Side-chain changes in a nanobody against a Micromonospora deaminase-reductase domain protein

A helical aspartate stands out in a site built mostly from glycine, proline and hydrophobic residues. The site belongs to a bacterial bifunctional deaminase-reductase C-terminal domain-containing protein from Micromonospora, and the binder is a nanobody, numbered sequentially along its chain. All structures and changes in binding come from computational assessment of predicted interfaces, not from measurement.

Target sequence: MRKLVYYIATTLDGFIAGPDGADPTGPGGFWPVPDDYLHHLVSEYPETLPGPARQAFGITDQGSRFDTVLEGRHSYEVGLKAGVTDAYPHLRHLVFSRTLGSSPDPAVEVIGQDPIATVRELKRHDGKDVWVIGGGALAGALYPEIDQLIIKLAPLTIGAGIPLFGRDAVFTPRTWRLTDHTVLDSGALFLTYTRTQTGNEPA

Starting nanobody: QVQLVESGGALVQPGGSLRLSCAASGFTVKTQNMRWYRQAPGKEREWVAGMFVFFGSTSYEDSVKGRFTISRDDARNTVYLQMNSLKPEDTAVYYCNVADSGAYWGQGTQVTVSS

Modelled complex:
Amino acid sequence: MRKLVYYIATTLDGFIAGPDGADPTGPGGFWPVPDDYLHHLVSEYPETLPGPARQAFGITDQGSRFDTVLEGRHSYEVGLKAGVTDAYPHLRHLVFSRTLGSSPDPAVEVIGQDPIATVRELKRHDGKDVWVIGGGALAGALYPEIDQLIIKLAPLTIGAGIPLFGRDAVFTPRTWRLTDHTVLDSGALFLTYTRTQTGNEPA
Amino acid sequence: QVQLVESGGALVQPGGSLRLSCAASGFTVKTQNMRWYRQAPGKEREWVAGMFVFFGSTSYEDSVKGRFTISRDDARNTVYLQMNSLKPEDTAVYYCNVADSGAYWGQGTQVTVSS
């Protein structure tokens, strides 16, 4: 069965972006992207790099983890502002927005309806796993359906910003089992947490 | 070890052009978001231009947009800032930067625009 995987970078203090929500790794940003981190992305997560980066890094590996990427409107706008209407032409690319209207790219599907229902339908079919790229609001809306977290933990604190599941997340404690980790010399960690079985949850 | 060396700063007349270079060693510029900053006397260092490798794009501070161009030469591991239509307010020490671990800076190169 396909898993819904939230694969995202966070600060040590639990933020995925600064307060304005802009891409923190872009020009003028504050989030470091060291060489060993990039090498690890290329070797282990090649399909998660956008098309221009894949070209710049000479990546031909199609990747084995994901065939579908889900993102919210704000996350999608990062690529749009750079003139890239489909950053993931090698994946099925779904953008959740009630306000975007028609897709700016015929290869990108704009979904104006319930993200939970969409994900449940995706999980009924065979395929590789489904990547939630972000932002926090979409990940928060999909919280009940997330099967795995892959956290790219940066050795950075920023004190304020967009929390991992967005500003409007509902208090819903859940436990996760650490199923994989990688420690890079730069101090970045890749942490895989898998949702634990909940057979004894209180009513 | 990471090292950045800026060069090409000079005295130029208003409306003139200048190309700055940033030679990098200890890492590969091709895979990094390389940036230019400047610092005028008595002012804070400000961002000028940057490369966004993930999306294959460049970005510029509003006052230099259309006049300045960031580029790179992968074979020489060097980043450039082409500055056209220079104005007196462009007078500053120019620095290149990589936001790698440790946030490395060069020592800067002086650009002076005066009539």

Initially, binder Thr31 and Val53 rest against target Phe57, and binder Gln32 hydrogen-bonds to the helical aspartate, Asp35. Binder Phe54 and Phe55 meet hydrophobic surfaces around target Pro50, while binder Asn33, Arg35, Trp47 and Phe52 line the target loop around Pro27. CDR3 runs beside target Val33 and Pro34.

Candidate 1. S101R, in CDR3, scores level with the starting design, which remains the running best. Serine grazes target Pro32 and Pro34, and arginine only Pro34. Binder Asp100 gains a hydrogen bond to the target Asp35 backbone while binder Ala99 loses one to target Val33, possibly an even trade.

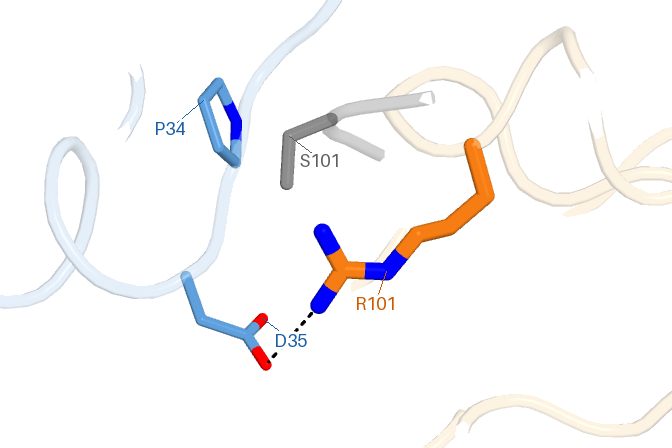
S101R is shown near target Pro34 and Asp35, with the old binder laid onto the new pose, the old side chain gray, the new one orange and target residues blue. Each close-up shows one of several predicted models, with close polar atoms joined by dashes; some don't hold up in repeat predictions, and the text doesn't count them.

Candidate 2. T31A, in CDR1, is expected to hurt binding. Threonine lies against target Phe57, and the alanine variant cannot be placed reliably. A lone methyl group probably offers that ring too little surface.

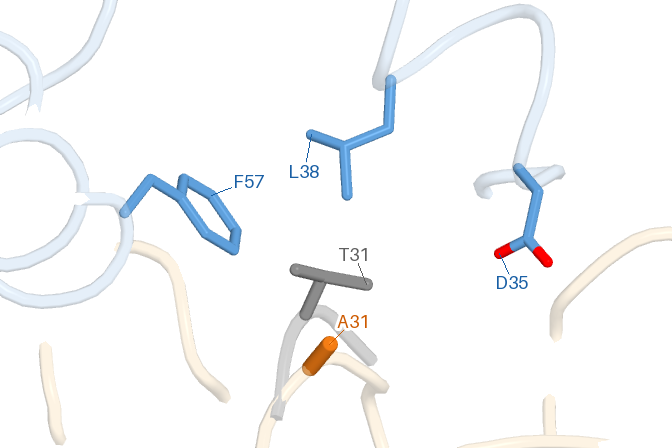
T31A is shown with target Asp35, Leu38 and Phe57.

Candidate 3. With V53D in CDR2, predicted affinity falls. Valine also contacts target Phe57, and although the variant's geometry is uncertain, a carboxylate is likely to be costly to desolvate against a nonpolar ring.

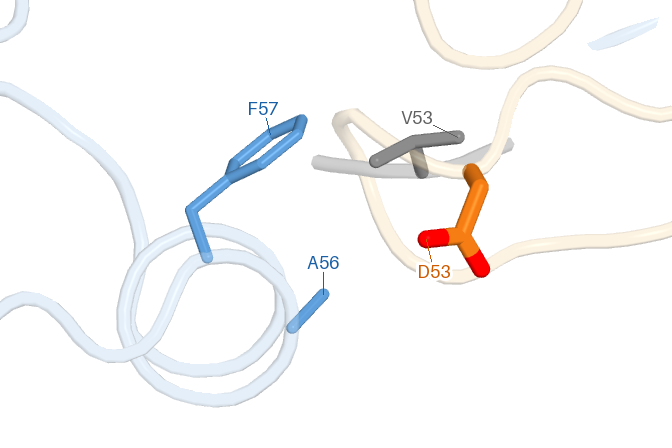
V53D appears beside target Ala56 and Phe57.

Candidate 4. F55I, in CDR2, is computed to be unfavorable. Phenylalanine spans target Pro50, Val78, Gly79, Ala82, Val84 and Ala87. No dependable structure emerges with isoleucine, which may be too short to cover this broad hydrophobic patch.

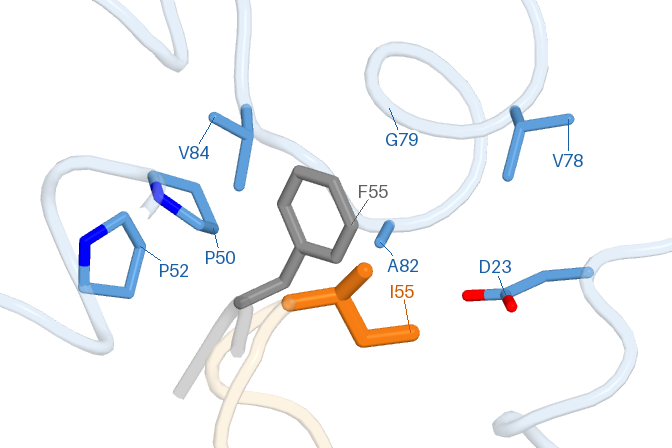
F55I is drawn among target residues including Pro50, Val78, Ala82 and Val84.

Candidate 5. F52L, also in CDR2, scores below the running best. The ring lies along target Asp23, Gly26 and Pro27, whereas leucine's contacts are unresolved. A flat face plausibly suits this glycine-proline stretch better than a branched chain.

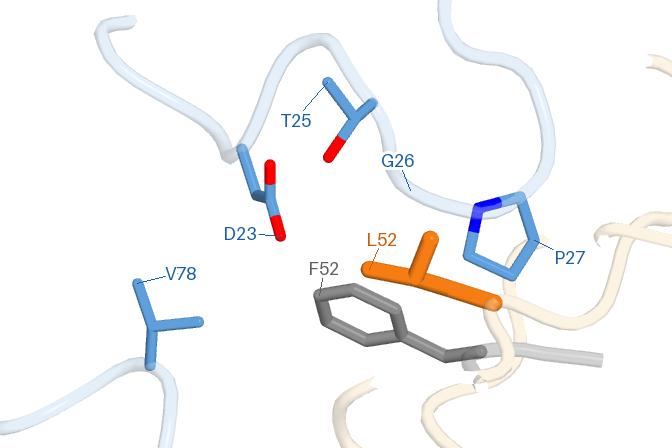
F52L is shown near target Asp23, Thr25, Gly26 and Pro27.

Candidate 6. With T31Y, the modelled interface improves, and the change is carried forward. Tyrosine keeps the contact with target Phe57, perhaps with better packing between two rings. Elsewhere, binder Arg35 shifts its hydrogen bond from the backbone of target Gly29 to that of Thr25, binder Phe52 leaves target Asp23, and binder Ala99 loses its backbone bond with target Val33.

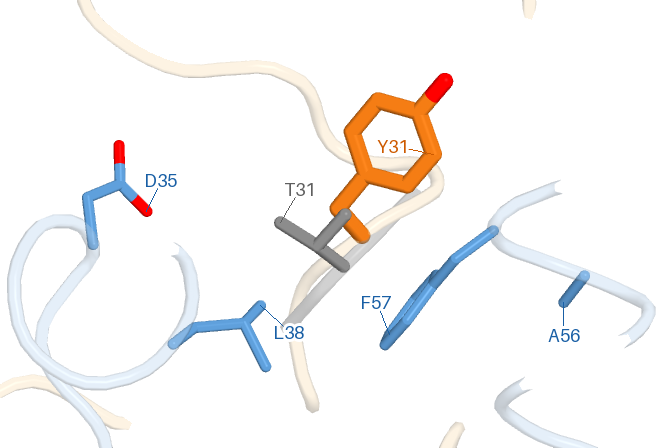
T31Y appears with target Asp35, Leu38, Ala56 and Phe57.

Candidate 7. F54Y, in CDR2, makes predicted affinity fall sharply. Phenylalanine sits among target Leu38, Leu49 and Pro50, its backbone hydrogen-bonded to that of target Ala53. The variant has no trustworthy placement, but these nonpolar surroundings would probably leave an added hydroxyl unsatisfied.

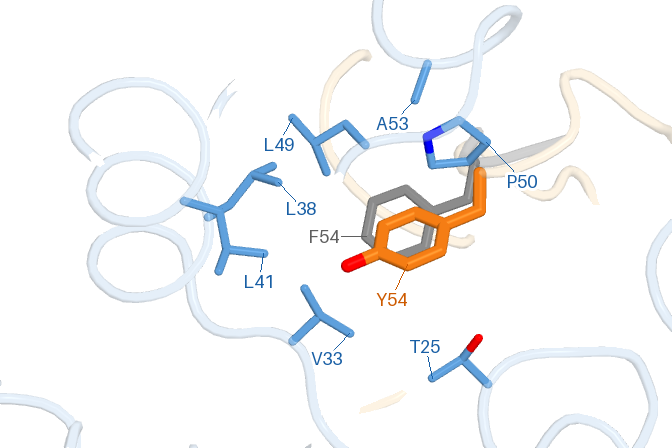
F54Y is drawn near target Leu38, Leu49, Pro50 and Ala53.

Candidate 8. Y31W is computed to be unfavorable, so tyrosine stays. Both rings contact target Phe57, and the contacts do not explain the difference. Extra bulk alone appears to be no advantage here.

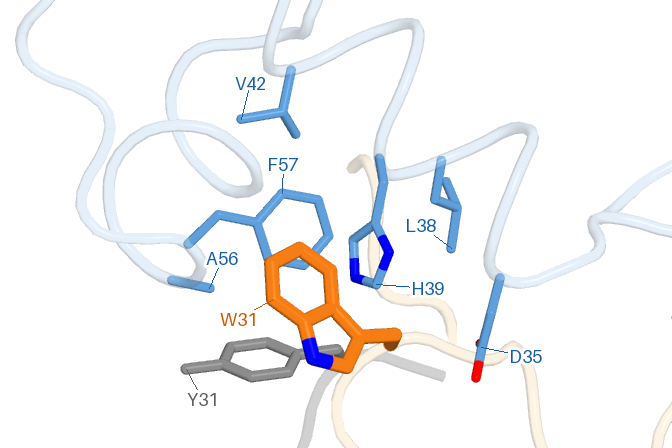
Y31W is shown near target Leu38, His39, Val42 and Phe57.

Candidate 9. With R35A in CDR1, the modelled interface deteriorates. Arginine hydrogen-bonds to the backbone of target Thr25 and Gly26, while alanine makes no persistent contact. Framework Trp47 also loses target Pro27, suggesting a looser hold on this loop, and new packing of binder Phe54 against target Thr25 and Leu41 does not compensate.

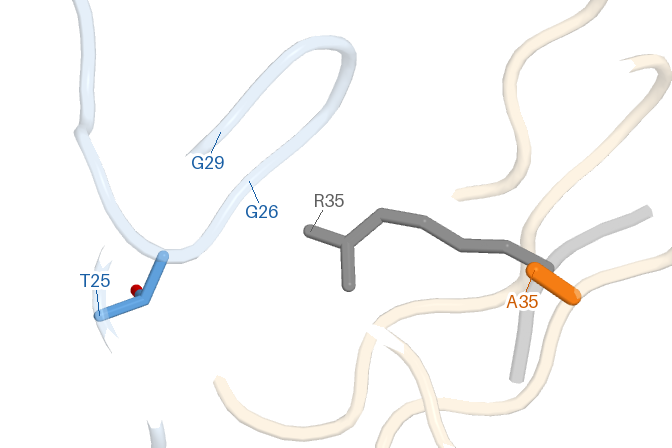
R35A appears beside target Thr25, Gly26 and Gly29.

Candidate 10. Q32A, in CDR1, scores far below the running best. It removes the amide that hydrogen-bonds to target Asp35, and the resulting binding mode is uncertain. The size of the loss suggests that this carboxylate needs a polar partner.

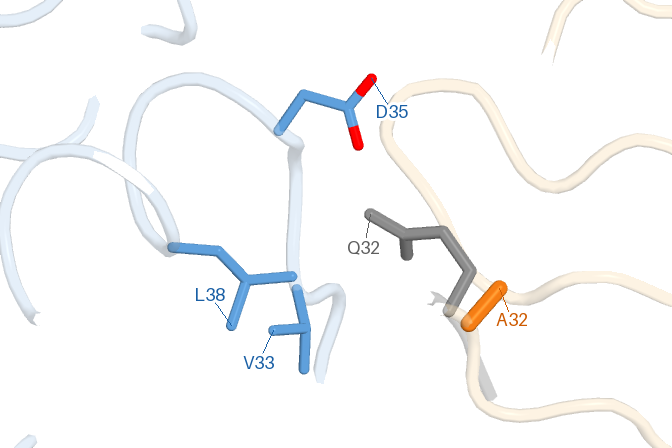
Q32A is drawn with target Val33, Asp35 and Leu38.

Candidate 11. S101F is expected to hurt. In the running best, serine rests against target Pro32, and the phenylalanine variant yields no reliable arrangement. Since flexible arginine is tolerated in candidate 1, the difficulty may be the rigid ring more than size itself.

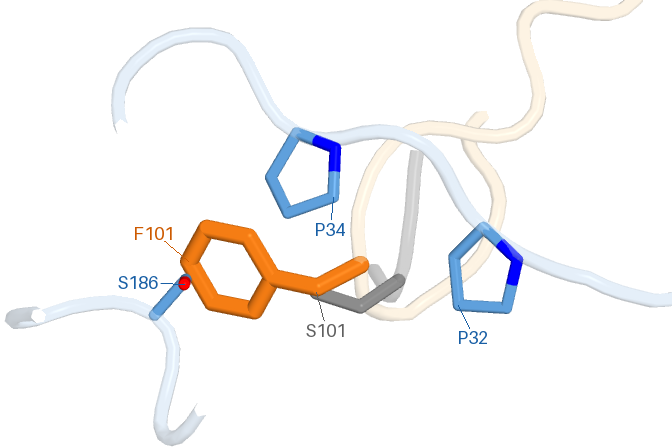
S101F is shown with target Pro32, Pro34 and Ser186.

Candidate 12. For F52I/G56D, both in CDR2, predicted affinity falls. Beforehand, binder Phe52 covers target Gly26 and Pro27, and binder Gly56 just brushes target Pro52; the new contacts cannot be assigned. Loss of the ring would be consistent with F52L, but the added aspartate could also contribute.

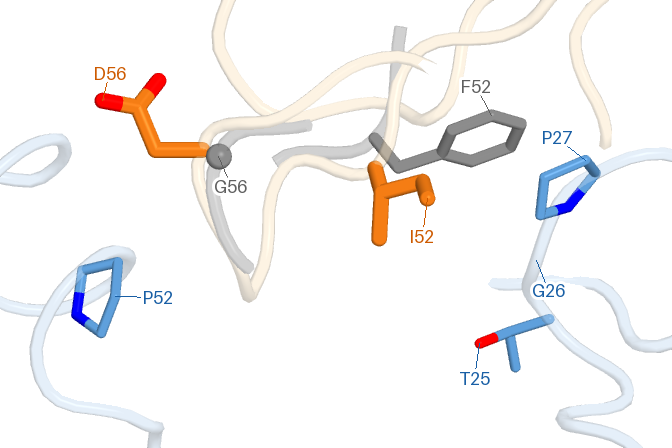
F52I/G56D appears with target Thr25, Gly26, Pro27 and Pro52.

Candidate 13. Q32A/F54I is computed to be strongly unfavorable. It removes both the amide bonded to target Asp35 and the ring lying against target Leu38, Leu49 and Pro50, leaving the complex poorly defined. Q32A alone already causes a large predicted loss, so little can be inferred about isoleucine.

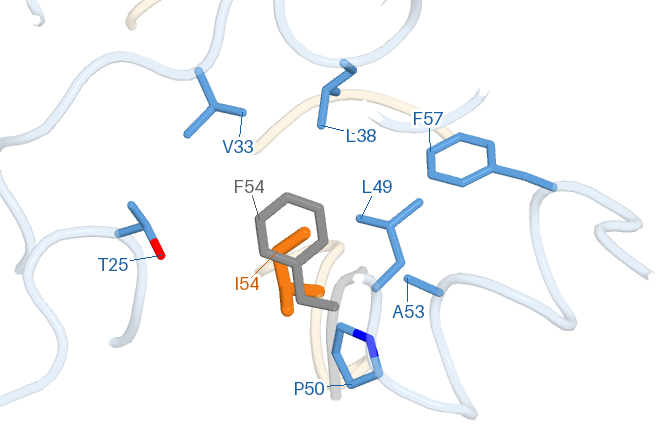
F54I is drawn near target Leu38, Leu49, Pro50 and Ala53.

Candidate 14. With F54M/A99L, predicted affinity rises sharply, and both changes enter the running best. Methionine keeps the packing against target Leu49 and Pro50 and the backbone bond with Ala53, but not the Leu38 contact. In CDR3, where alanine only skims target Val33, leucine reaches target Phe30 and forms a backbone bond with Val33. Binder Asp100 gains hydrogen bonds to the backbones of target Val33 and Asp35, coming close to the latter's negative charge, and binder Ser59 leaves target Pro27. Better seating of CDR3 is a plausible explanation, but neither change is tested alone.

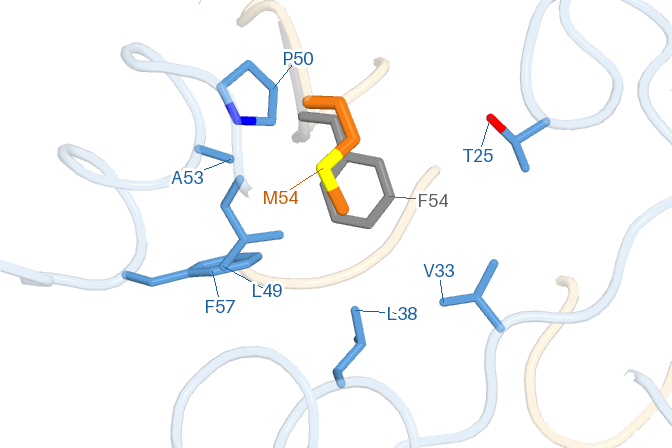
F54M is shown near target Leu38, Leu49, Pro50 and Ala53.

Candidate 15. F52Y leaves predicted affinity essentially unchanged and is not kept. Tyrosine covers target Gly26 and Pro27 just as phenylalanine does, suggesting that the ring matters and the hydroxyl adds little.

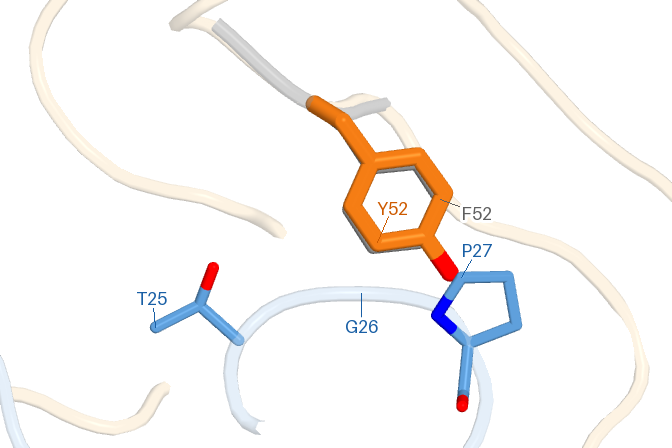
F52Y appears beside target Thr25, Gly26 and Pro27.

Candidate 16. D100N, in CDR3, scores above the running best and is kept. Aspartate bonds to the backbone of target Asp35 but places two negative charges close together. Asparagine hydrogen-bonds to Asp35 and preserves the backbone bond with target Val33, so a similarly shaped neutral group probably turns repulsion into attraction.

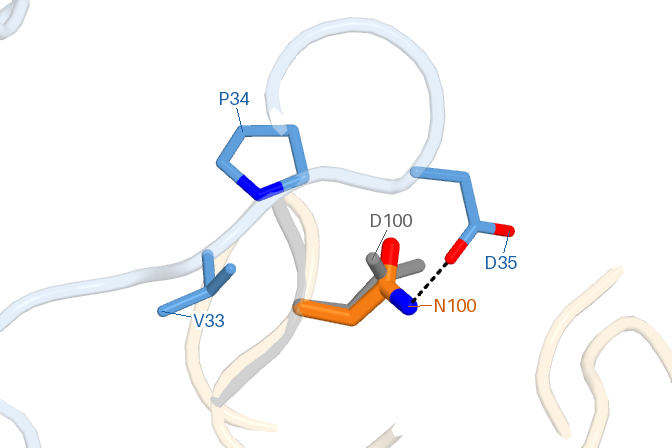
D100N is drawn with target Val33, Pro34 and Asp35.

The best design overall is candidate 16, which carries T31Y/F54M/A99L/D100N. It scores far above the starting nanobody, and its interface is predicted with confidence.

Final sequence: QVQLVESGGALVQPGGSLRLSCAASGFTVKYQNMRWYRQAPGKEREWVAGMFVMFGSTSYEDSVKGRFTISRDDARNTVYLQMNSLKPEDTAVYYCNVLNSGAYWGQGTQVTVSS

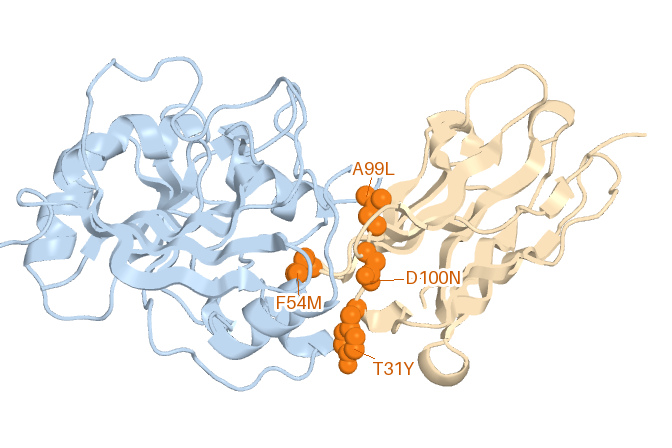
The whole final complex is shown with the target pale blue, the binder pale orange and the side chains of T31Y/F54M/A99L/D100N as orange spheres.

The predictions favor a binder that offers target Asp35 neutral hydrogen-bond donors, as Gln32 and Asn100 do, and reaches the backbone around target Gly26 with Arg35. They favor aromatic rings at three binder positions: tyrosine at 31 against target Phe57, phenylalanine or tyrosine at 52 over target Gly26 and Pro27, and phenylalanine at 55 on the patch around target Val78. Binder Met54 and Leu99 are favored as a pair, combining nonpolar packing with backbone bonds to target Ala53 and Val33.

The predictions argue against trimming binder positions 31, 32 or 35 to alanine, replacing the rings at 52 or 55 with branched aliphatic chains, and placing aspartate at 53 or 100. Rings also need to match their surroundings: tryptophan at 31, phenylalanine at 101 and especially tyrosine at 54 are all expected to hurt.